# Mutating a minibinder against an HTH AsnC-type protein

The target is an HTH AsnC-type domain-containing protein from Marinibactrum halimedae.

Target sequence: MNSFDMDRCDKAIIDSLQRDGKLTNQELATRVNLSPAPCLRRVKRLEKEGVIKGYTCLVNRVALGAHLLAFVQVSLNRHTIDATELFNEFVERCEQVIECYSTSGEYDYLLKVVAHDMVEMEDFLLHELMAMNVISTANTNFVLGERKHTTVIPDLRRKK

Starting binder: MSLPEKKAIAKRQFLSIIVQLKALLKKAEAKGDEETAQEIRTHIEIAQFYAKYGKGIPINDLQQAVKILNEHVADYRAKLN

Predicted complex (target, then binder):
Amino acid sequence: MNSFDMDRCDKAIIDSLQRDGKLTNQELATRVNLSPAPCLRRVKRLEKEGVIKGYTCLVNRVALGAHLLAFVQVSLNRHTIDATELFNEFVERCEQVIECYSTSGEYDYLLKVVAHDMVEMEDFLLHELMAMNVISTANTNFVLGERKHTTVIPDLRRKK
Amino acid sequence: MSLPEKKAIAKRQFLSIIVQLKALLKKAEAKGDEETAQEIRTHIEIAQFYAKYGKGIPINDLQQAVKILNEHVADYRAKLN
């Protein structure tokens, strides 16, 4: 098992950037009690090592008209490489599918799907997803309320 | 009680929720509370979906959606009255 070698300063950098990726290097250095040059070197190392995978912004989906959010559990009717590749290709090209996971249990995949309204969601379900003819079952659970959403990953590394 | 009877009850519950949400939507619109109005419109669409397609949806999912939507109805009533 590969492990990333991070000290307390690296952890503080990660914690700060996960909460506010627009911090300037000087602001970040101040928060973690480093001079700007050593702080920048640590950030660049964490990026190069793949600890920091990138930066993006968070967007209010309602502002973009994505009023419906649903989780769709799907099972394929056959577990051949061609059916899996067809499904994966669909997921890659479909912008309404914003997350896809292979899961244990009764279903093969869990999709996170957005839509403007129910007409668009029904069209996705019937004319895109089920039309692939490799889906045996699909179960749709609409999000009725968002209780918590965070991109912050807590440090769960074992202490020595 | 049979599964079809349970789903028929759930359908009637969704229809009642829709009536209540439509009344609350008018109140939110009259107050100019567009954020709440949009939330109510989304819940109406979801309740309509469950009422229309309920036969193909697991009964536990229908019953949970009824419970959560009724909690929202109560919350909107408290906020808008």

Every structure here is a prediction, and every effect on binding is computed from those structures rather than measured.

## Helix 2 and its neighbors

What happens to the binder with E45K in helix 2 and R77K in helix 3?

Result: The variant is predicted to bind much more weakly, and the starting design remains the incumbent. Binder Glu45 lies against target Met118 and hydrogen-bonds to its backbone, while Arg77 has no lasting partner. The variant cannot be docked reliably, but the charge reversal at the interface is the likelier cause.

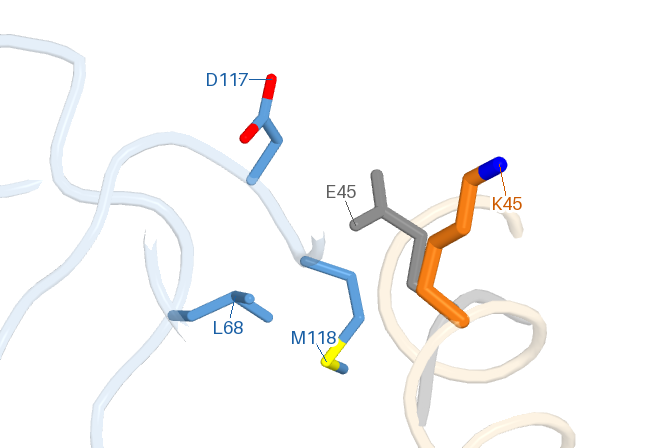
E45K beside target Leu68, Asp117 and Met118, with the old side chain gray, the new one orange and target residues blue. Each close-up shows one of several predicted models, with close polar atoms joined by dashes; a bond that most other predictions lack is treated as absent in the text.

How does the binder respond to E45P/A65G/H72G?

Result: This combination is computed to be unfavorable. Pro45 still meets target Met118 but makes no hydrogen bond. The glycines give up Ala65's light contact with target Leu144 and His72's bond to that residue's backbone. Binder Phe49 gains target Leu125, while binder Gln38 leaves target His67. Proline and glycine also tend to destabilize helices, so several causes are plausible.

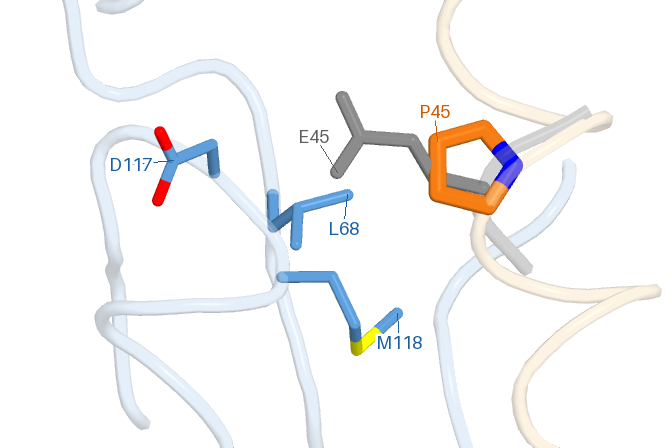
E45P with target Leu68, Asp117 and Met118.

What follows from Q38H/I46K/F49Q, all in helix 2?

Result: Much weaker binding is predicted. In the incumbent, Gln38 rests on target His67, Ile46 nestles among target Leu68, Phe142 and Leu144, and Phe49 covers target Met118 and Phe142. No dependable complex emerges for the variant, probably because a charge and an amide suit this hydrophobic patch poorly.

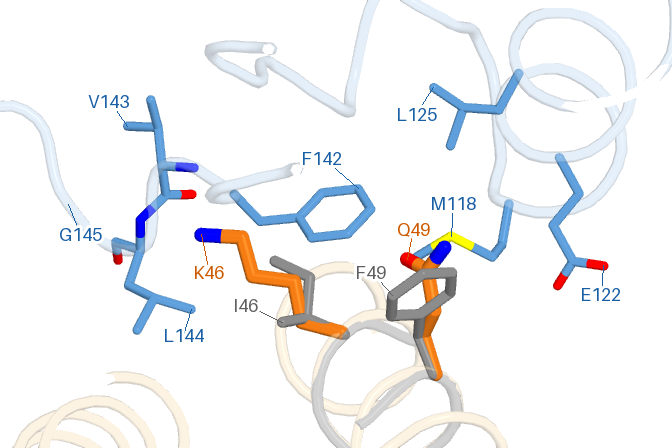
I46K and F49Q laid onto the earlier design's pose, with target residues including Met118, Phe142 and Leu144.

And if position 46 alone changes, through I46F?

Result: The mutation is computed to be strongly unfavorable. Ile46's fit against target Leu68, Phe142 and Leu144 gives way to an uncertain binding mode. Phenylalanine is hydrophobic too, so shape seems to matter: a broad, rigid ring may not fit where a compact branched chain does.

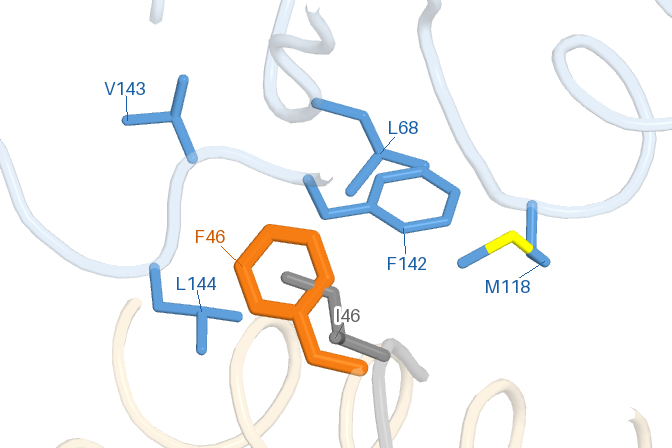
I46F among target Leu68, Met118, Phe142, Val143 and Leu144.

## Helix 2 and the following loop

What is the effect of F49W in helix 2 together with I57Q in the loop?

Result: The pair is predicted to bind more tightly and becomes the incumbent. Trp49 keeps the contacts with target Met118 and Phe142, and its larger ring also reaches target Glu122. Gln57 brushes target Asn139 and Thr140, where Ile57 had no regular partner. Wider aromatic coverage and a polar group beside a polar strand could each contribute.

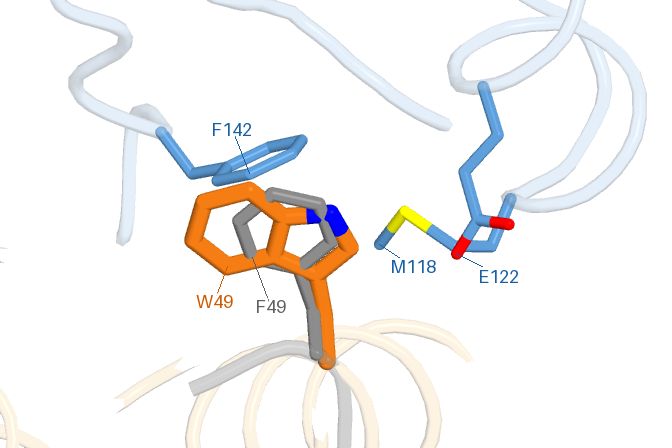
F49W with target Met118, Glu122 and Phe142.

Where does H43F/P58E/R77K lead?

Result: These mutations are computed to be favorable, and all three are carried forward. His43's hydrogen bond to the backbone of target Leu144 is replaced by Phe43's nonpolar contact with that leucine, a natural partner for a phenyl ring. Pro58 only grazed target Asn139, and Glu58 now sits near target Glu106, a like-charge pairing that does not explain the gain. Position 77 stays off the interface, and its lysine here strengthens the earlier suspicion of E45K.

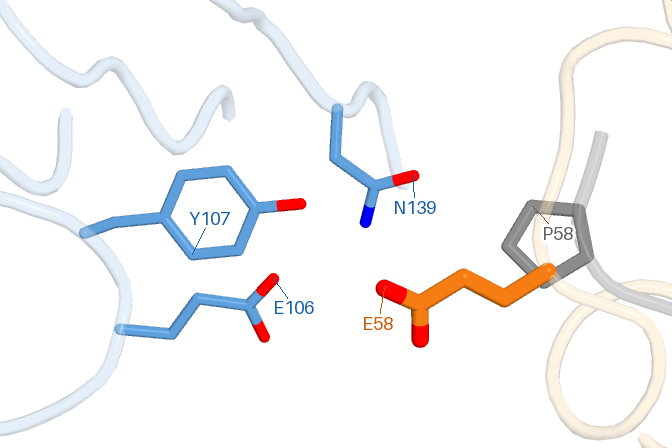
P58E with target Glu106, Tyr107 and Asn139.

## Helix 1

What does L15E do in the binder's first helix?

Result: Predicted binding is essentially unchanged, and the incumbent stays. Neither Leu15 nor Glu15 engages the target. Binder Tyr53 loses its hydrogen bond to target Glu122, which suggests that this bond is dispensable.

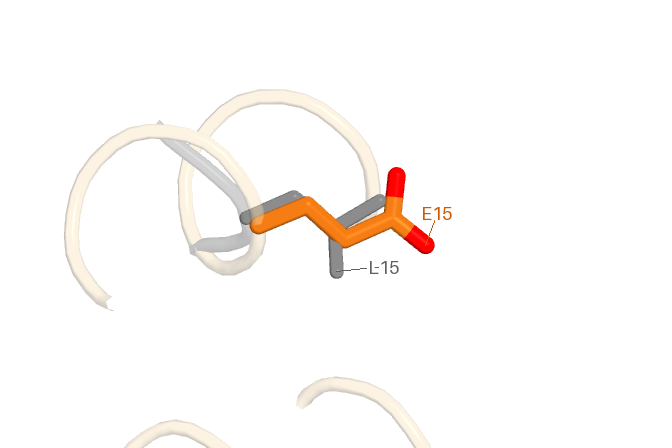
L15E, with no target residue near enough to draw.

## Around the target's strands and Met118

How does Q57A/D61E, in the loop and helix 3, compare with the incumbent?

Result: The variant is predicted to bind more weakly. Ala57 gives up Gln57's slight contact with target Asn139 and Thr140. Asp61 hydrogen-bonds to both target Asn139 and Asn141, but the longer Glu61 keeps only Asn141. Binder Trp49 also loses a contact with target Thr140, the Tyr53 bond goes, and binder Glu45 comes close to the similarly charged target Asp117. The two mutations may together loosen the fit along the strand.

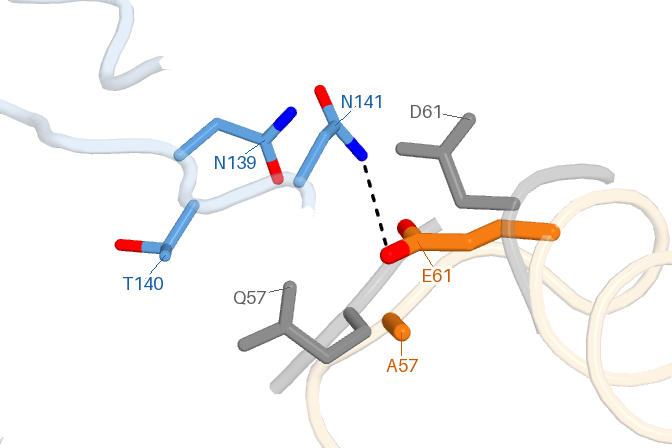
D61E and Q57A with target Asn139, Thr140 and Asn141.

What comes of pairing E45R with H72Q?

Result: The computed effect is strongly unfavorable. Arg45 stays against target Met118 without bonding to its backbone, and Gln72 merely skims target Leu144 and Arg147 in place of His72's backbone bond. The Gln38 contact and the Tyr53 bond also vanish, although binder Glu58 settles against target Asn139. Losing two backbone anchors at once is a plausible explanation.

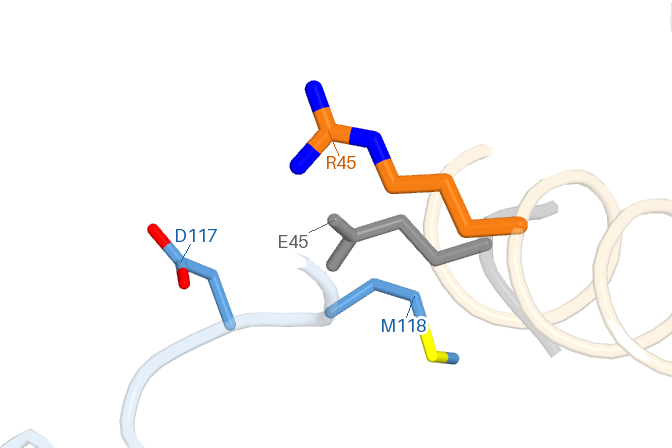
E45R with target Asp117 and Met118.

What about A30E/E45Q/K55E, spread over helices 1 and 2?

Result: The changes are computed to be about neutral and are not kept. Positions 30 and 55 stay clear of the target, and the Tyr53 bond again drops out. Gln45 preserves both the contact with target Met118 and the bond to its backbone. Glutamine can accept a hydrogen bond as glutamate does, whereas lysine and arginine side chains cannot, so an acceptor may matter more here than a negative charge.

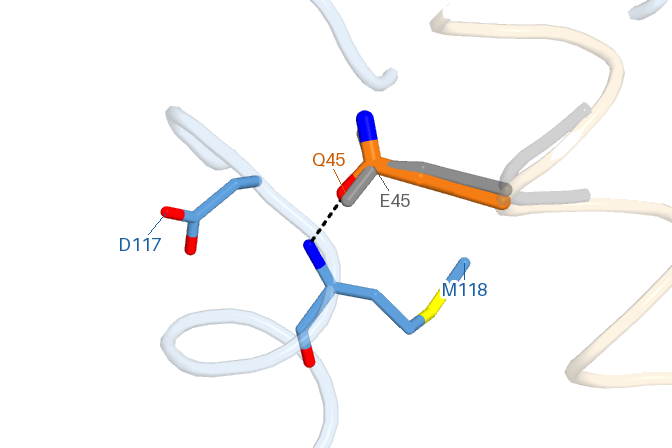
E45Q with target Asp117 and Met118.

How does D61S, in helix 3, affect the complex?

Result: Tighter binding is predicted, and this variant becomes the incumbent. Ser61 hydrogen-bonds to target Asn139 and Asn141, just as Asp61 does, and binder Glu58 now lies against Asn139. A small, neutral hydroxyl may make these bonds at a lower cost in shedding water, and it removes a negative charge near Glu58.

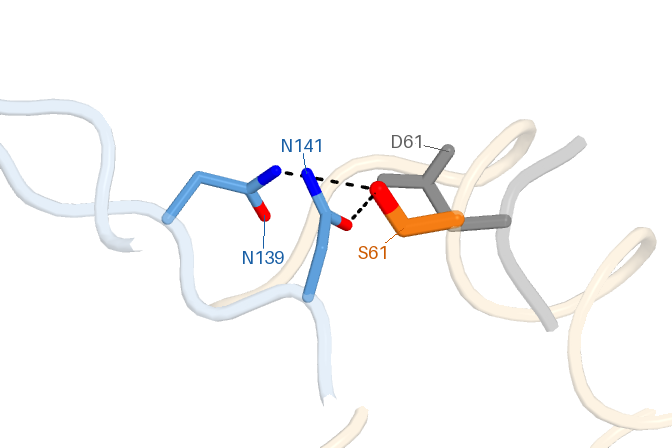
D61S with target Asn139 and Asn141.

## The chain ends

What happens when M1P/N81S alters both ends of the binder?

Result: The prediction hardly moves, so the incumbent is retained. Neither end has a persistent contact with the target before or after, which fits the lack of effect.

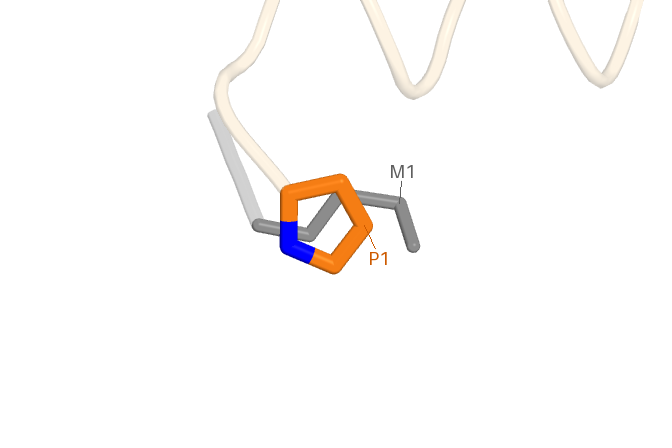
M1P, with no target residue within drawing range.

## The loop and the helix leading into it

What does G56P do at the end of helix 2?

Result: On its own, this mutation is computed to be highly unfavorable. Gly56's faint contact with target Ala138 disappears. So do the hydrogen bonds that binder Tyr50 and Gln57 make to the backbone of target Thr140 in the incumbent, and binder Glu58 moves away from target Glu106. Glycine permits backbone angles that proline forbids, so the mutation probably reshapes the turn that positions its neighbors.

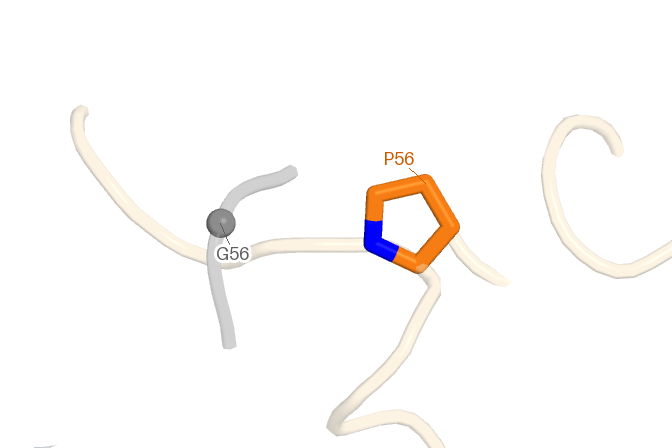
G56P, with the old binder laid onto the new pose and no target residue close enough to draw.

How does the binder fare with E45L/E58W?

Result: It is predicted to bind far more weakly. Leu45 touches target Met118 but cannot hydrogen-bond through its side chain. In the incumbent, Glu58 bonds to target Tyr107 and, through its own backbone, to target Asn139. Trp58 lies against both, escapes the like charge of target Glu106 and has a bond to Asn139, but none to Tyr107. Binder Tyr50 and Gln57 lose their bonds to target Thr140, and Ser61 its bond to Asn139. The bulky ring may disturb this network, though Leu45 could share responsibility.

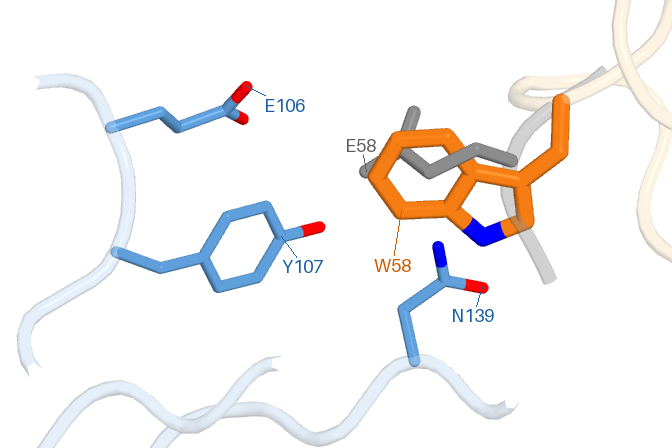
E58W with target Glu106, Tyr107 and Asn139.

What is the outcome of E45D/Y50E/Y53E along helix 2?

Result: This set is computed to be very unfavorable. Asp45 keeps both interactions with target Met118, which points toward the tyrosines. Tyr50 lies on target Phe142 and bonds to the backbones of Thr140 and Phe142, while Tyr53 leans on target Glu122. Neither glutamate holds any contact, and binder Glu58 loses its bonds to target Tyr107 and Asn139. The replacements lack the rings' reach and surface, and Glu122 may repel the one at 53.

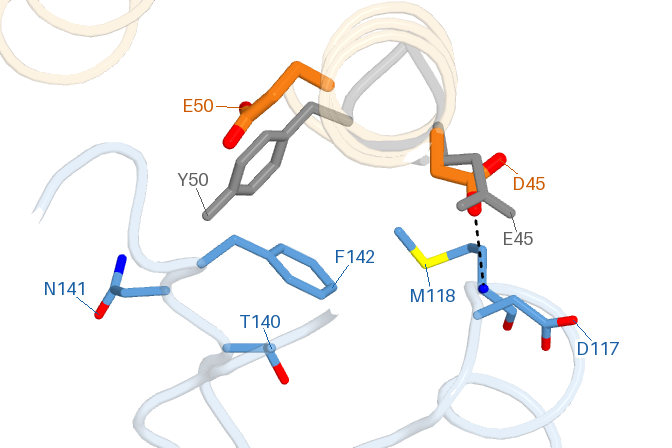
E45D and Y50E with target Asp117, Met118, Thr140, Asn141 and Phe142.

What does Q57V do in the loop?

Result: The variant is expected to bind more weakly and is set aside. Gln57 hydrogen-bonds to the backbone of target Thr140, whereas Val57 only grazes target Asn139. Valine, like the isoleucine and alanine seen here earlier, has no polar side-chain group, which suggests that the amide is useful at this position.

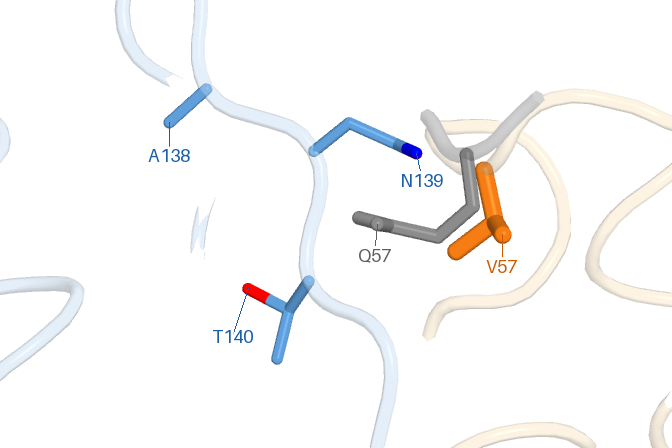
Q57V with target Ala138, Asn139 and Thr140.

## The complete interface

The best design is the incumbent established by D61S, carrying H43F/F49W/I57Q/P58E/D61S/R77K. It is predicted to bind much more tightly than the starting design, and its interface is modelled with confidence.

Final binder: MSLPEKKAIAKRQFLSIIVQLKALLKKAEAKGDEETAQEIRTFIEIAQWYAKYGKGQEINSLQQAVKILNEHVADYKAKLN

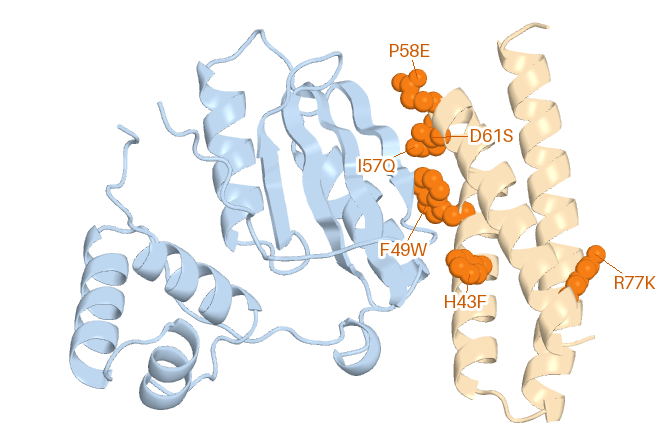
The final complex, with the target pale blue, the binder pale orange and the side chains that differ from the start as orange spheres.

What does this target want? The predictions favor hydrophobic coverage of target Leu68, Met118, Phe142 and Leu144. On the binder, that means compact isoleucine at 46, a large aromatic such as tryptophan at 49, and Phe43, Ile68 and Leu69 around Leu144. Tyr50 and Tyr53 extend the covered surface, though they are only varied together.

The predictions also favor hydrogen bonds, many to the target's backbone: an acceptor such as glutamate or glutamine at 45 for Met118, Tyr50 and Gln57 for Thr140, and His72 for Leu144. Glu58 reaches target Tyr107 and Asn139, and a small neutral serine at 61 bridges Asn139 and Asn141.

They disfavor phenylalanine at 46, proline at 56 and valine at 57, each tried alone. Combined mutations also caution against polar residues at 46 and 49, acids at 50 and 53, tryptophan at 58, and giving up the backbone bonds at 45 and 72.